Designing an antibody Fv against a SlmA-like domain

The surface our binder covered was mostly helical, and it brought together two stretches from opposite ends of the target's sequence. Arginines were plentiful there, with glutamates and a few nonpolar side chains among them. The target was a Tetracyclin repressor SlmA-like C-terminal domain-containing protein, and the binder was an antibody Fv.

Here is the target: MTTAAAELETEVRRLRIRIISLTTAQLDEAAPPAASRRAAIREALTEFSQVGSEARPVPELADQNLADQVVVLLEHGLRSARTLPEPDRENRIDTLTEAAVRLRRTLA

And here is the starting design: VH: QITLKESGPTLVKPTQTLTLTCTVSGFSLTDYEVHWIRQPPGKALEWLGVIDKKGYKFYNAAFMSRLTITKDNSKNQVVLTMNNMDPVDTATYYCARFTRDLNVFDYWGQGTLVTVSS VL: DIQMTQSPSSLSASVGDRVTITCKASQDIDNLLAWYQQKPGKAPKLLIYDASNRFTGVPDRFSGSGYGTDFTFTISSLQPEDIATYFCQQNVDDPYTFGQGTKLEIK

Computed backbone of the complex, before any changes:
Amino acid sequence: MTTAAAELETEVRRLRIRIISLTTAQLDEAAPPAASRRAAIREALTEFSQVGSEARPVPELADQNLADQVVVLLEHGLRSARTLPEPDRENRIDTLTEAAVRLRRTLA
Amino acid sequence: QITLKESGPTLVKPTQTLTLTCTVSGFSLTDYEVHWIRQPPGKALEWLGVIDKKGYKFYNAAFMSRLTITKDNSKNQVVLTMNNMDPVDTATYYCARFTRDLNVFDYWGQGTLVTVSS
Amino acid sequence: DIQMTQSPSSLSASVGDRVTITCKASQDIDNLLAWYQQKPGKAPKLLIYDASNRFTGVPDRFSGSGYGTDFTFTISSLQPEDIATYFCQQNVDDPYTFGQGTKLEIK
Repeated sequence: MTTAAAELETEVRRLRIRIISLTTAQLDEAAPPAASRRAAIREALTEFSQVGSEARPVPELADQNLADQVVVLLEHGLRSARTLPEPDRENRIDTLTEAAVRLRRTLA
Repeated sequence: QITLKESGPTLVKPTQTLTLTCTVSGFSLTDYEVHWIRQPPGKALEWLGVIDKKGYKFYNAAFMSRLTITKDNSKNQVVLTMNNMDPVDTATYYCARFTRDLNVFDYWGQGTLVTVSS
Repeated sequence: DIQMTQSPSSLSASVGDRVTITCKASQDIDNLLAWYQQKPGKAPKLLIYDASNRFTGVPDRFSGSGYGTDFTFTISSLQPEDIATYFCQQNVDDPYTFGQGTKLEIK
């Protein structure tokens, strides 16, 4: 496992933990520049799909599914990136990682 | 060899603005993020904030109204500015490099004690 | 914020003793916890990451375990150079938060 892949996998675990700890009230709270933490997560899911899943539409599921959706899209993006030659592989993984870190810090 | 060093005033009067500079060597600020962390005497370490390798800034909510972190990649410097200092802000201030693959602060500066007193 | 509570706050033990320090998180942090050693007047040094992995160069007498909310740090055979304050840190989320520390002395 490359260093880039290990970083992304760690951020996936962090995001999962952060999102599952949020109550409905906390999901409703403003998370600038997003209107709410919920909105920030849904916007990030779209970004993860754009980078790692050819912009396939992301279903709008209930709150209890948000963490799973984040994990699925980031793990798929990682698997997709592994099919790319360098430097495209590392650049894709780094882009996903930066998006994941940005989301996690927005939800803090 | 990787080093971080904090520099700035060691005595500040209440209400004044503190400016500390972290000068780094042996790595690039475009590759690693540097965080500011402080330790009041006899108390737990407190995370203050970070400027990441892309320039995004994230602050501990408890300090965000008076805290600014900037960097200059070409000068290898990360700068902490903290407004409206109070005696409770007396602490040793550290800058530290963070590595995301291990989730650790792997290299720390020596720290600088800042005393806030009339 | 995630609260990290350590016990005990201080500890006195003899050379060769087994020393155990605990850390409790206010919420599930998986295994995303580090242990640091800090000697007086010095910056912290990393000992353990991801709850149980020794950092490079750390002697094998230092170990960690735990998952979820309850974590344990152990020195299997205390040495004179181990006099320090030890503390945990959760690295799940900003703001990163630290235990208040356990001051270890040798009697």

Every structure and outcome that follows was predicted by computer, and none was measured. I will mark the binder's heavy and light chains with H: and L:, so a residue without a prefix belongs to the target. Numbering runs sequentially along each chain rather than by an antibody scheme. In each round, a script made substitutions in the best design so far, which I will call the baseline.

Round 1. We began with H:F58I and H:N103D. H:Phe58, in CDR-H2, rested against Arg105, while H:Asn103, in CDR-H3, lay against Arg14 and hydrogen-bonded to it. Introduced into the baseline, the pair produced a large loss in predicted binding and was dropped. The variant could not be placed reliably on the target, so we had no new contacts to explain the loss or divide the blame.

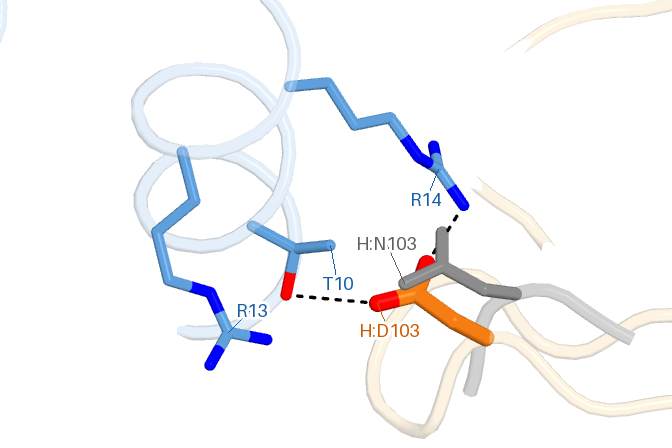
H:N103D near target Thr10, Arg13 and Arg14, with the old side chain gray, the new one orange and the target's residues blue. Throughout, dashed lines are the polar contacts of just the one model drawn; some don't hold up in repeat predictions, and the text doesn't count them.

Round 2. Next came L:D94Y in CDR-L3, where the aspartate formed salt bridges with Arg104 and Arg105. In terms of predicted binding, this put the binder roughly on par with the baseline, which stayed in place. The tyrosine found no lasting partner, and the bridge from H:Glu33 to Arg105 disappeared too. However, H:Asn103 gained a hydrogen bond to Thr10 and L:Asp30 a salt bridge to Arg16, so a shifted pose may have compensated.

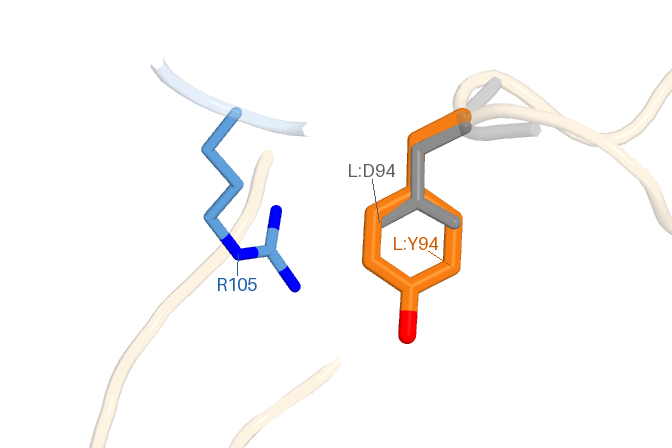
L:D94Y beside target Arg105, with the old binder laid onto the new pose.

Round 3. L:D94Y returned, now with L:Q27H in CDR-L1. L:Asp94 held its two arginines, whereas L:Gln27 only grazed Ser21. So, this variant versus the baseline: the variant was predicted to bind more weakly, and it was set aside. No dependable structure emerged. Comparison with the previous round pointed to the histidine, at least in this combination, but offered no mechanism.

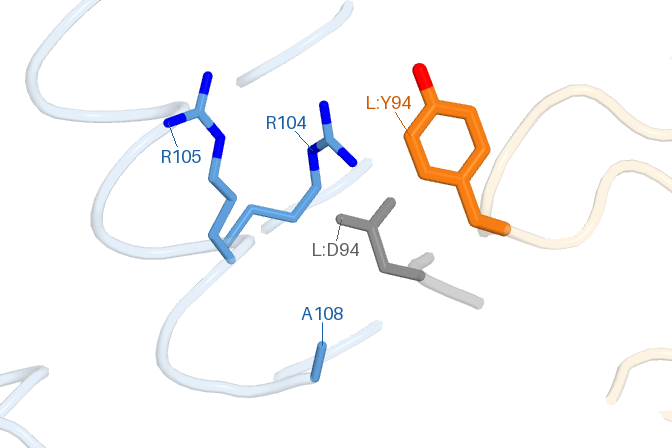
L:D94Y with target Arg104, Arg105 and Ala108.

Round 4. The substitutions here were L:L32F and L:F55Y. L:Leu32, in CDR-L1, leaned on Arg14, and L:Phe55, in CDR-L2, had no consistent contact with the target. Carrying both, the binder was improved in predicted binding and became the new baseline. L:Phe32 spread across Thr10, Arg13, Arg14 and Ile17, while L:Tyr55 remained unengaged. Arginine has a nonpolar stalk and a flat charged tip, and an aromatic ring can suit either. That made L:Phe32 the likelier contributor, although neither substitution was tested alone.

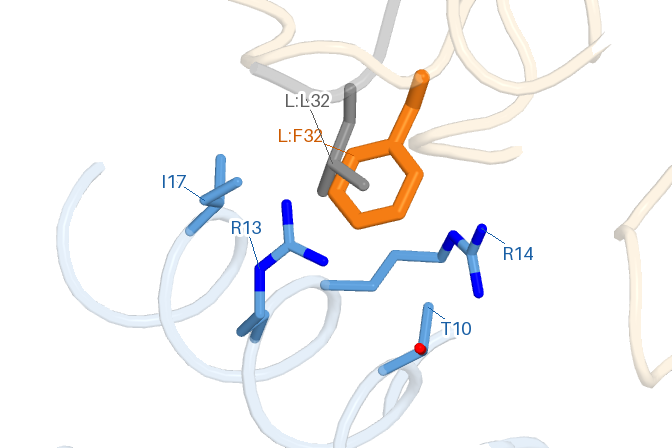
L:L32F with target Thr10, Arg13, Arg14 and Ile17.

Round 5. Then we had L:F32V and L:N91D. The first replaced the ring lying along that helix, and the second replaced a CDR-L3 asparagine whose backbone hydrogen-bonded to Arg14. The binder with this pair was predicted to underperform the baseline by a wide margin and was discarded. Valine may have been too short to cover the patch, but without a trustworthy pose that remained a guess.

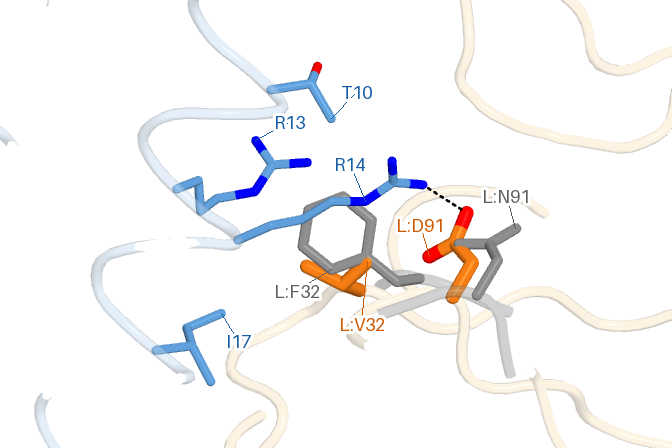
L:F32V and L:N91D near target Thr10, Arg13, Arg14 and Ile17.

Round 6. Over in CDR-H3, H:F98Y and H:V104G changed two residues that had no regular contact with the target. Introduced into the baseline, they produced a gain in predicted binding, and both were carried forward. H:Tyr98 now hydrogen-bonded to Arg14, and L:Asn91 gained a bond to the same arginine, although H:Lys54 lost a salt bridge to Glu98. Tyrosine adds just a hydroxyl to phenylalanine, plausibly enough to help secure Arg14. H:Gly104 made no steady contact, but it might have given the loop room to adjust.

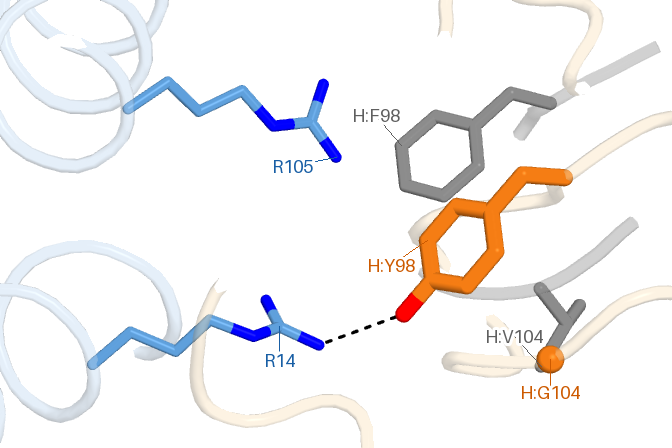
H:F98Y and H:V104G with target Arg14 and Arg105.

Round 7. This round combined H:F58Y with L:F32L. H:Phe58 lay against Arg102 and Arg105, and L:Phe32 still covered its helical patch. In terms of computed binding, the pair made the binder inferior to the baseline, so it was not kept. H:Tyr58 retained only Arg105, and L:Leu32 reached Thr10 and Arg14 but missed Arg13 and Ile17. Reduced packing at either site could have mattered, and the result agreed with our reading of round 4.

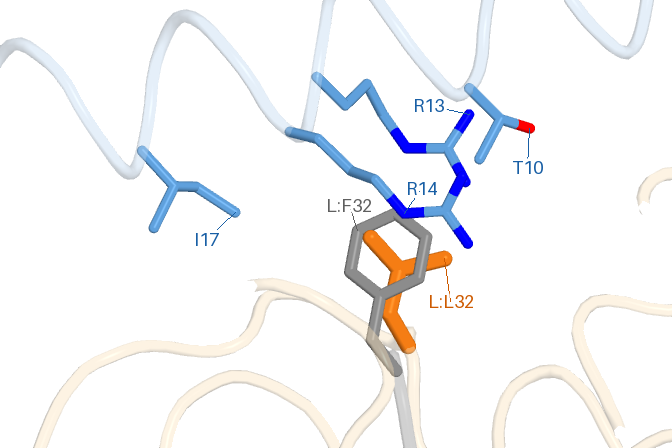
L:F32L beside target Thr10, Arg13, Arg14 and Ile17.

Round 8. Now consider H:R100G with L:F32G. H:Arg100, in CDR-H3, pressed against Glu7 and formed a salt bridge with Glu98, while L:Phe32 spanned the patch from Thr10 to Ile17. Set against the baseline, this variant was expected to bind more weakly, and the baseline stood. The glycines merely brushed Glu7 and Arg14, respectively, and both H:Tyr98 and H:Asn103 lost their hydrogen bonds to Arg14. Removing two large side chains apparently unsettled other contacts as well.

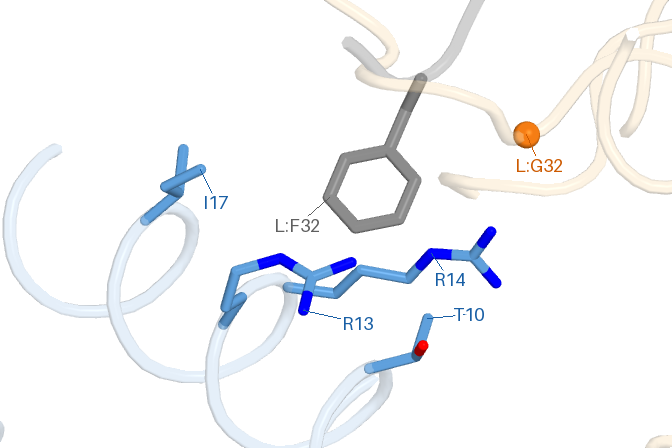
L:F32G near target Thr10, Arg13, Arg14 and Ile17.

Round 9. L:D93F came by itself, replacing a CDR-L3 aspartate that lay against Arg18 and formed a salt bridge with it. Carrying this substitution, the binder was improved in modelled binding and took over as the baseline. The ring kept contact with Arg18 and added Ile17 and Arg104, touching both stretches of the target. Here we could credit a single substitution. Broad packing was probably worth more than the charge pair, since exposed salt bridges must compete with water.

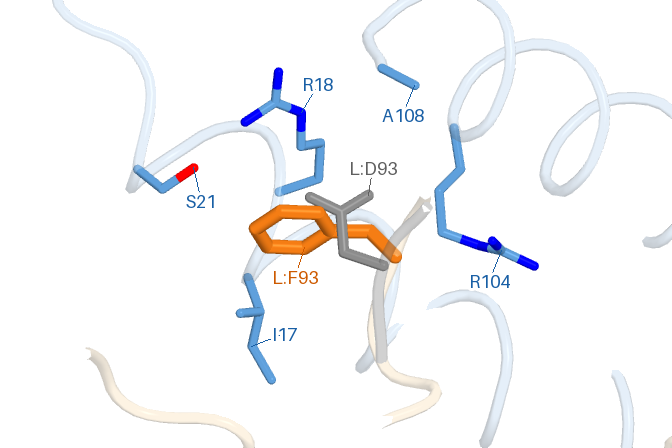
L:D93F with target Ile17, Arg18, Ser21, Arg104 and Ala108.

Round 10. The next pair was H:R100N and L:D94R. By now H:Arg100 formed salt bridges with Glu7 and Glu98 and touched Val101, while L:Asp94 still paired with Arg104 and Arg105. The binder with these substitutions fell far short of the baseline in predicted binding and was dropped. H:Asn100 only skimmed Glu7 and Arg14, and L:Arg94 put a positive charge beside Arg104. Lost attraction and added repulsion offered a likely explanation, though their shares could not be separated.

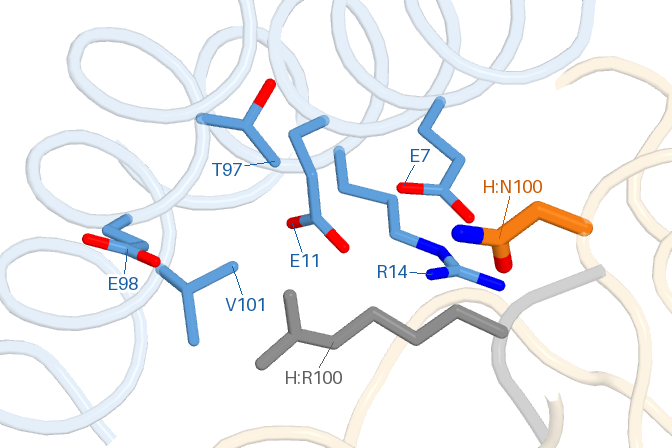
H:R100N among target residues including Glu7, Arg14, Glu98 and Val101.

Round 11. L:V92Y and L:F93A changed neighbours in CDR-L3. The valine rested on Arg14 and Ile17, and the phenylalanine on Ile17, Arg18 and Arg104. Introduced into the baseline, they produced a large loss in computed binding, and neither was retained. L:Tyr92 still touched Ile17 and made a backbone hydrogen bond to Arg14, but L:Ala93 held on to nothing, and H:Tyr98 lost its bond to Arg14. The missing ring seemed a likely cause, possibly compounded by the tyrosine's bulk.

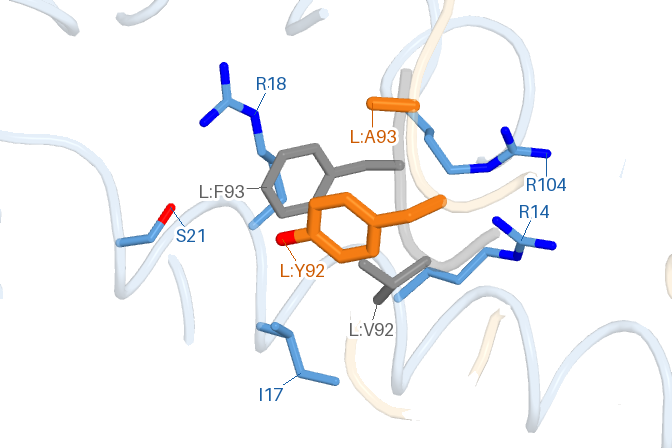
L:V92Y and L:F93A near target Arg14, Ile17, Arg18 and Arg104.

Round 12. Then came H:R100F and L:V92W, replacing the arginine between Glu7 and Glu98 and the valine on Arg14 and Ile17. In terms of predicted binding, they left the binder inferior to the baseline, which was kept. H:Phe100 still packed against Glu7 and Val101 but could not form salt bridges. L:Trp92 kept the valine's partners and added a backbone hydrogen bond to Arg14, while H:Tyr98 lost its own. Preserved packing apparently could not offset the lost polar contacts.

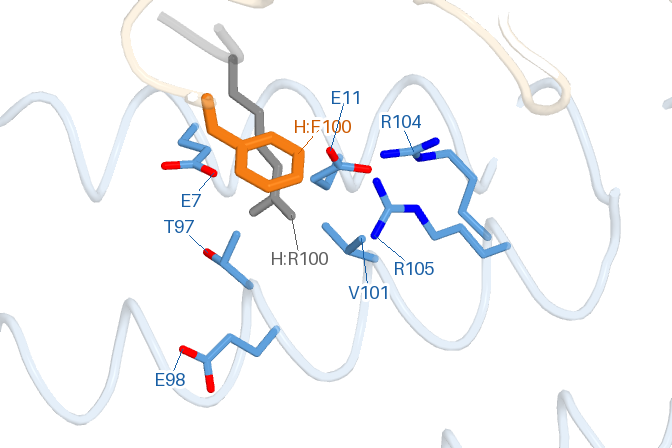
H:R100F among target residues including Glu7, Glu98 and Val101.

Round 13. H:R100W was paired with L:F32Q, changing that same bridging arginine and the ring over Thr10, Arg13, Arg14 and Ile17. So, variant versus baseline: the variant was predicted to bind far more weakly, and it went no further. H:Trp100 touched only Glu7, and L:Gln32 offered just a hydrogen bond to Arg14. That bond was presumably a poor exchange for the salt bridges and broad packing that had gone.

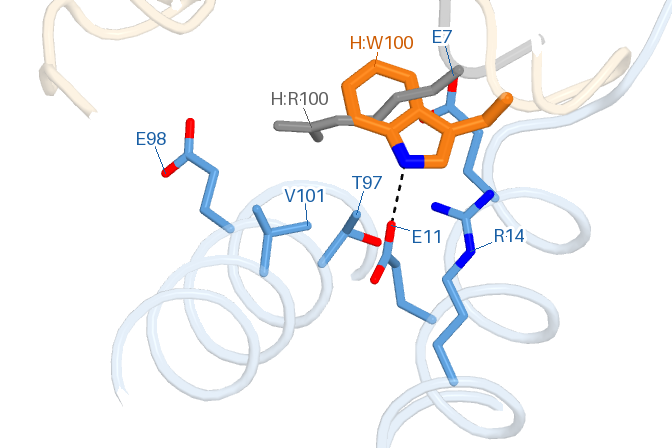
H:R100W with target residues including Glu7, Glu11, Glu98 and Val101.

Round 14. Here we had H:N103W and L:D94E. The asparagine hydrogen-bonded to Arg14, and the aspartate paired with Arg104 and Arg105. The binder with both substitutions roughly matched the baseline in predicted binding and did not replace it. L:Glu94, being acidic too, preserved the salt bridges. H:Trp103 settled against Glu7, Thr10 and Arg14 and hydrogen-bonded to Glu11, but H:Tyr98 let go of Arg14 and H:Val50 of Arg105. Gains and losses may have cancelled.

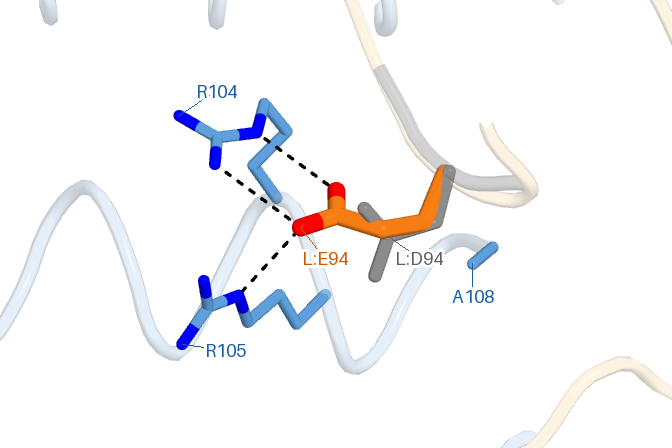
L:D94E beside target Arg104, Arg105 and Ala108.

Round 15. L:V92Q and L:F93W revisited the CDR-L3 neighbours that together covered Arg14, Ile17, Arg18 and Arg104. Carrying them, the binder was impaired in predicted binding relative to the baseline, which remained. Yet L:Gln92 kept its packing and hydrogen-bonded to the backbone of Arg14, and L:Trp93 reached Leu15, Arg18, Arg104, Leu107 and Ala108. These contacts did not readily explain the loss. One possible clue was that Ile17 no longer met either L:Phe32 or the ring at L:93.

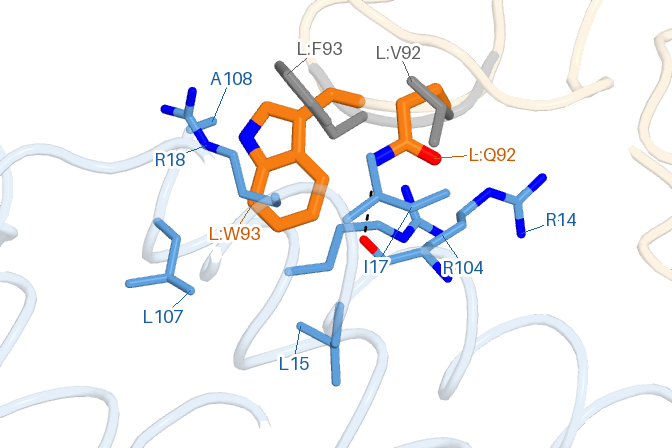
L:F93W and L:V92Q with target Arg14, Leu15, Ile17, Arg18, Arg104, Leu107 and Ala108.

Round 16. H:D101S came with L:F93L. H:Asp101, in CDR-H3, sat near the similarly charged Glu7, and L:Phe93 lay on Ile17, Arg18 and Arg104. Introduced into the baseline, the pair produced essentially no net change in predicted binding and was not adopted. H:Ser101 lightly touched Thr3 and Glu7, while L:Leu93 packed against Arg18 and Ala108. Leucine may have been an adequate nonpolar substitute, or relief from repulsion may have hidden its cost.

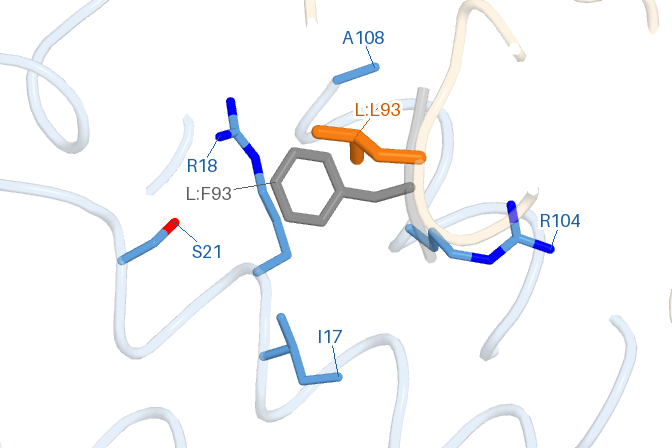
L:F93L near target Ile17, Arg18, Ser21, Arg104 and Ala108.

The best design overall was therefore the one from round 9, carrying H:F98Y, H:V104G, L:L32F, L:F55Y and L:D93F. It was predicted to bind far better than the starting design, and its interface was modelled with confidence.

Here is its sequence: VH: QITLKESGPTLVKPTQTLTLTCTVSGFSLTDYEVHWIRQPPGKALEWLGVIDKKGYKFYNAAFMSRLTITKDNSKNQVVLTMNNMDPVDTATYYCARYTRDLNGFDYWGQGTLVTVSS VL: DIQMTQSPSSLSASVGDRVTITCKASQDIDNFLAWYQQKPGKAPKLLIYDASNRYTGVPDRFSGSGYGTDFTFTISSLQPEDIATYFCQQNVFDPYTFGQGTKLEIK

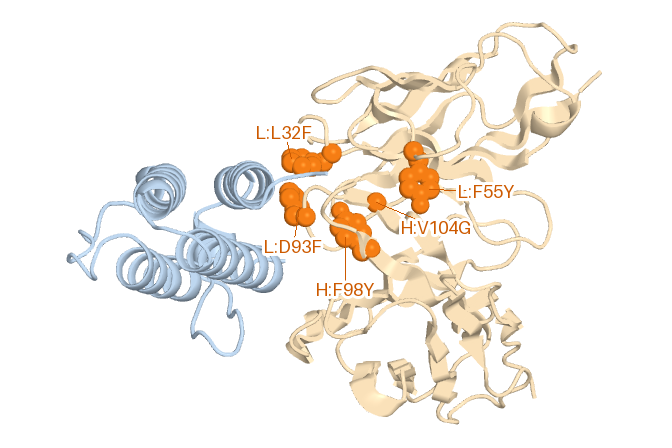
The whole final complex, with the target pale blue, the binder pale orange and the side chains that differ from the start as orange spheres.

So what did this target want from a binder? Despite all its arginines, the predictions favored broad nonpolar packing around Ile17, with phenylalanine at L:32 and L:93. The evidence was cleanest at L:93, where phenylalanine alone beat aspartate, although leucine was tolerated alongside H:D101S. They also favored a design that surrounded Arg14 with neutral hydrogen-bonding partners: H:Tyr98, H:Asn103 and L:Asn91.

Charge appeared useful in particular places. The favored design kept arginine at H:100, between Glu7 and Glu98, and acids at H:33 and L:94, facing Arg105, which H:Phe58 also covered. L:94 had some latitude, since tyrosine alone and glutamate in a pair each left predicted binding about level.

The predictions argued against shrinking L:32, stripping L:93 to alanine, removing the positive charge at H:100, replacing L:Val92 with something larger, or putting arginine at L:94. Each of those warnings came from paired substitutions, so I would treat them as guidance. What the predictions favored was rings laid across the arginines and Ile17, with the hydrogen bonds to Arg14 and the salt bridges of H:Arg100 left intact.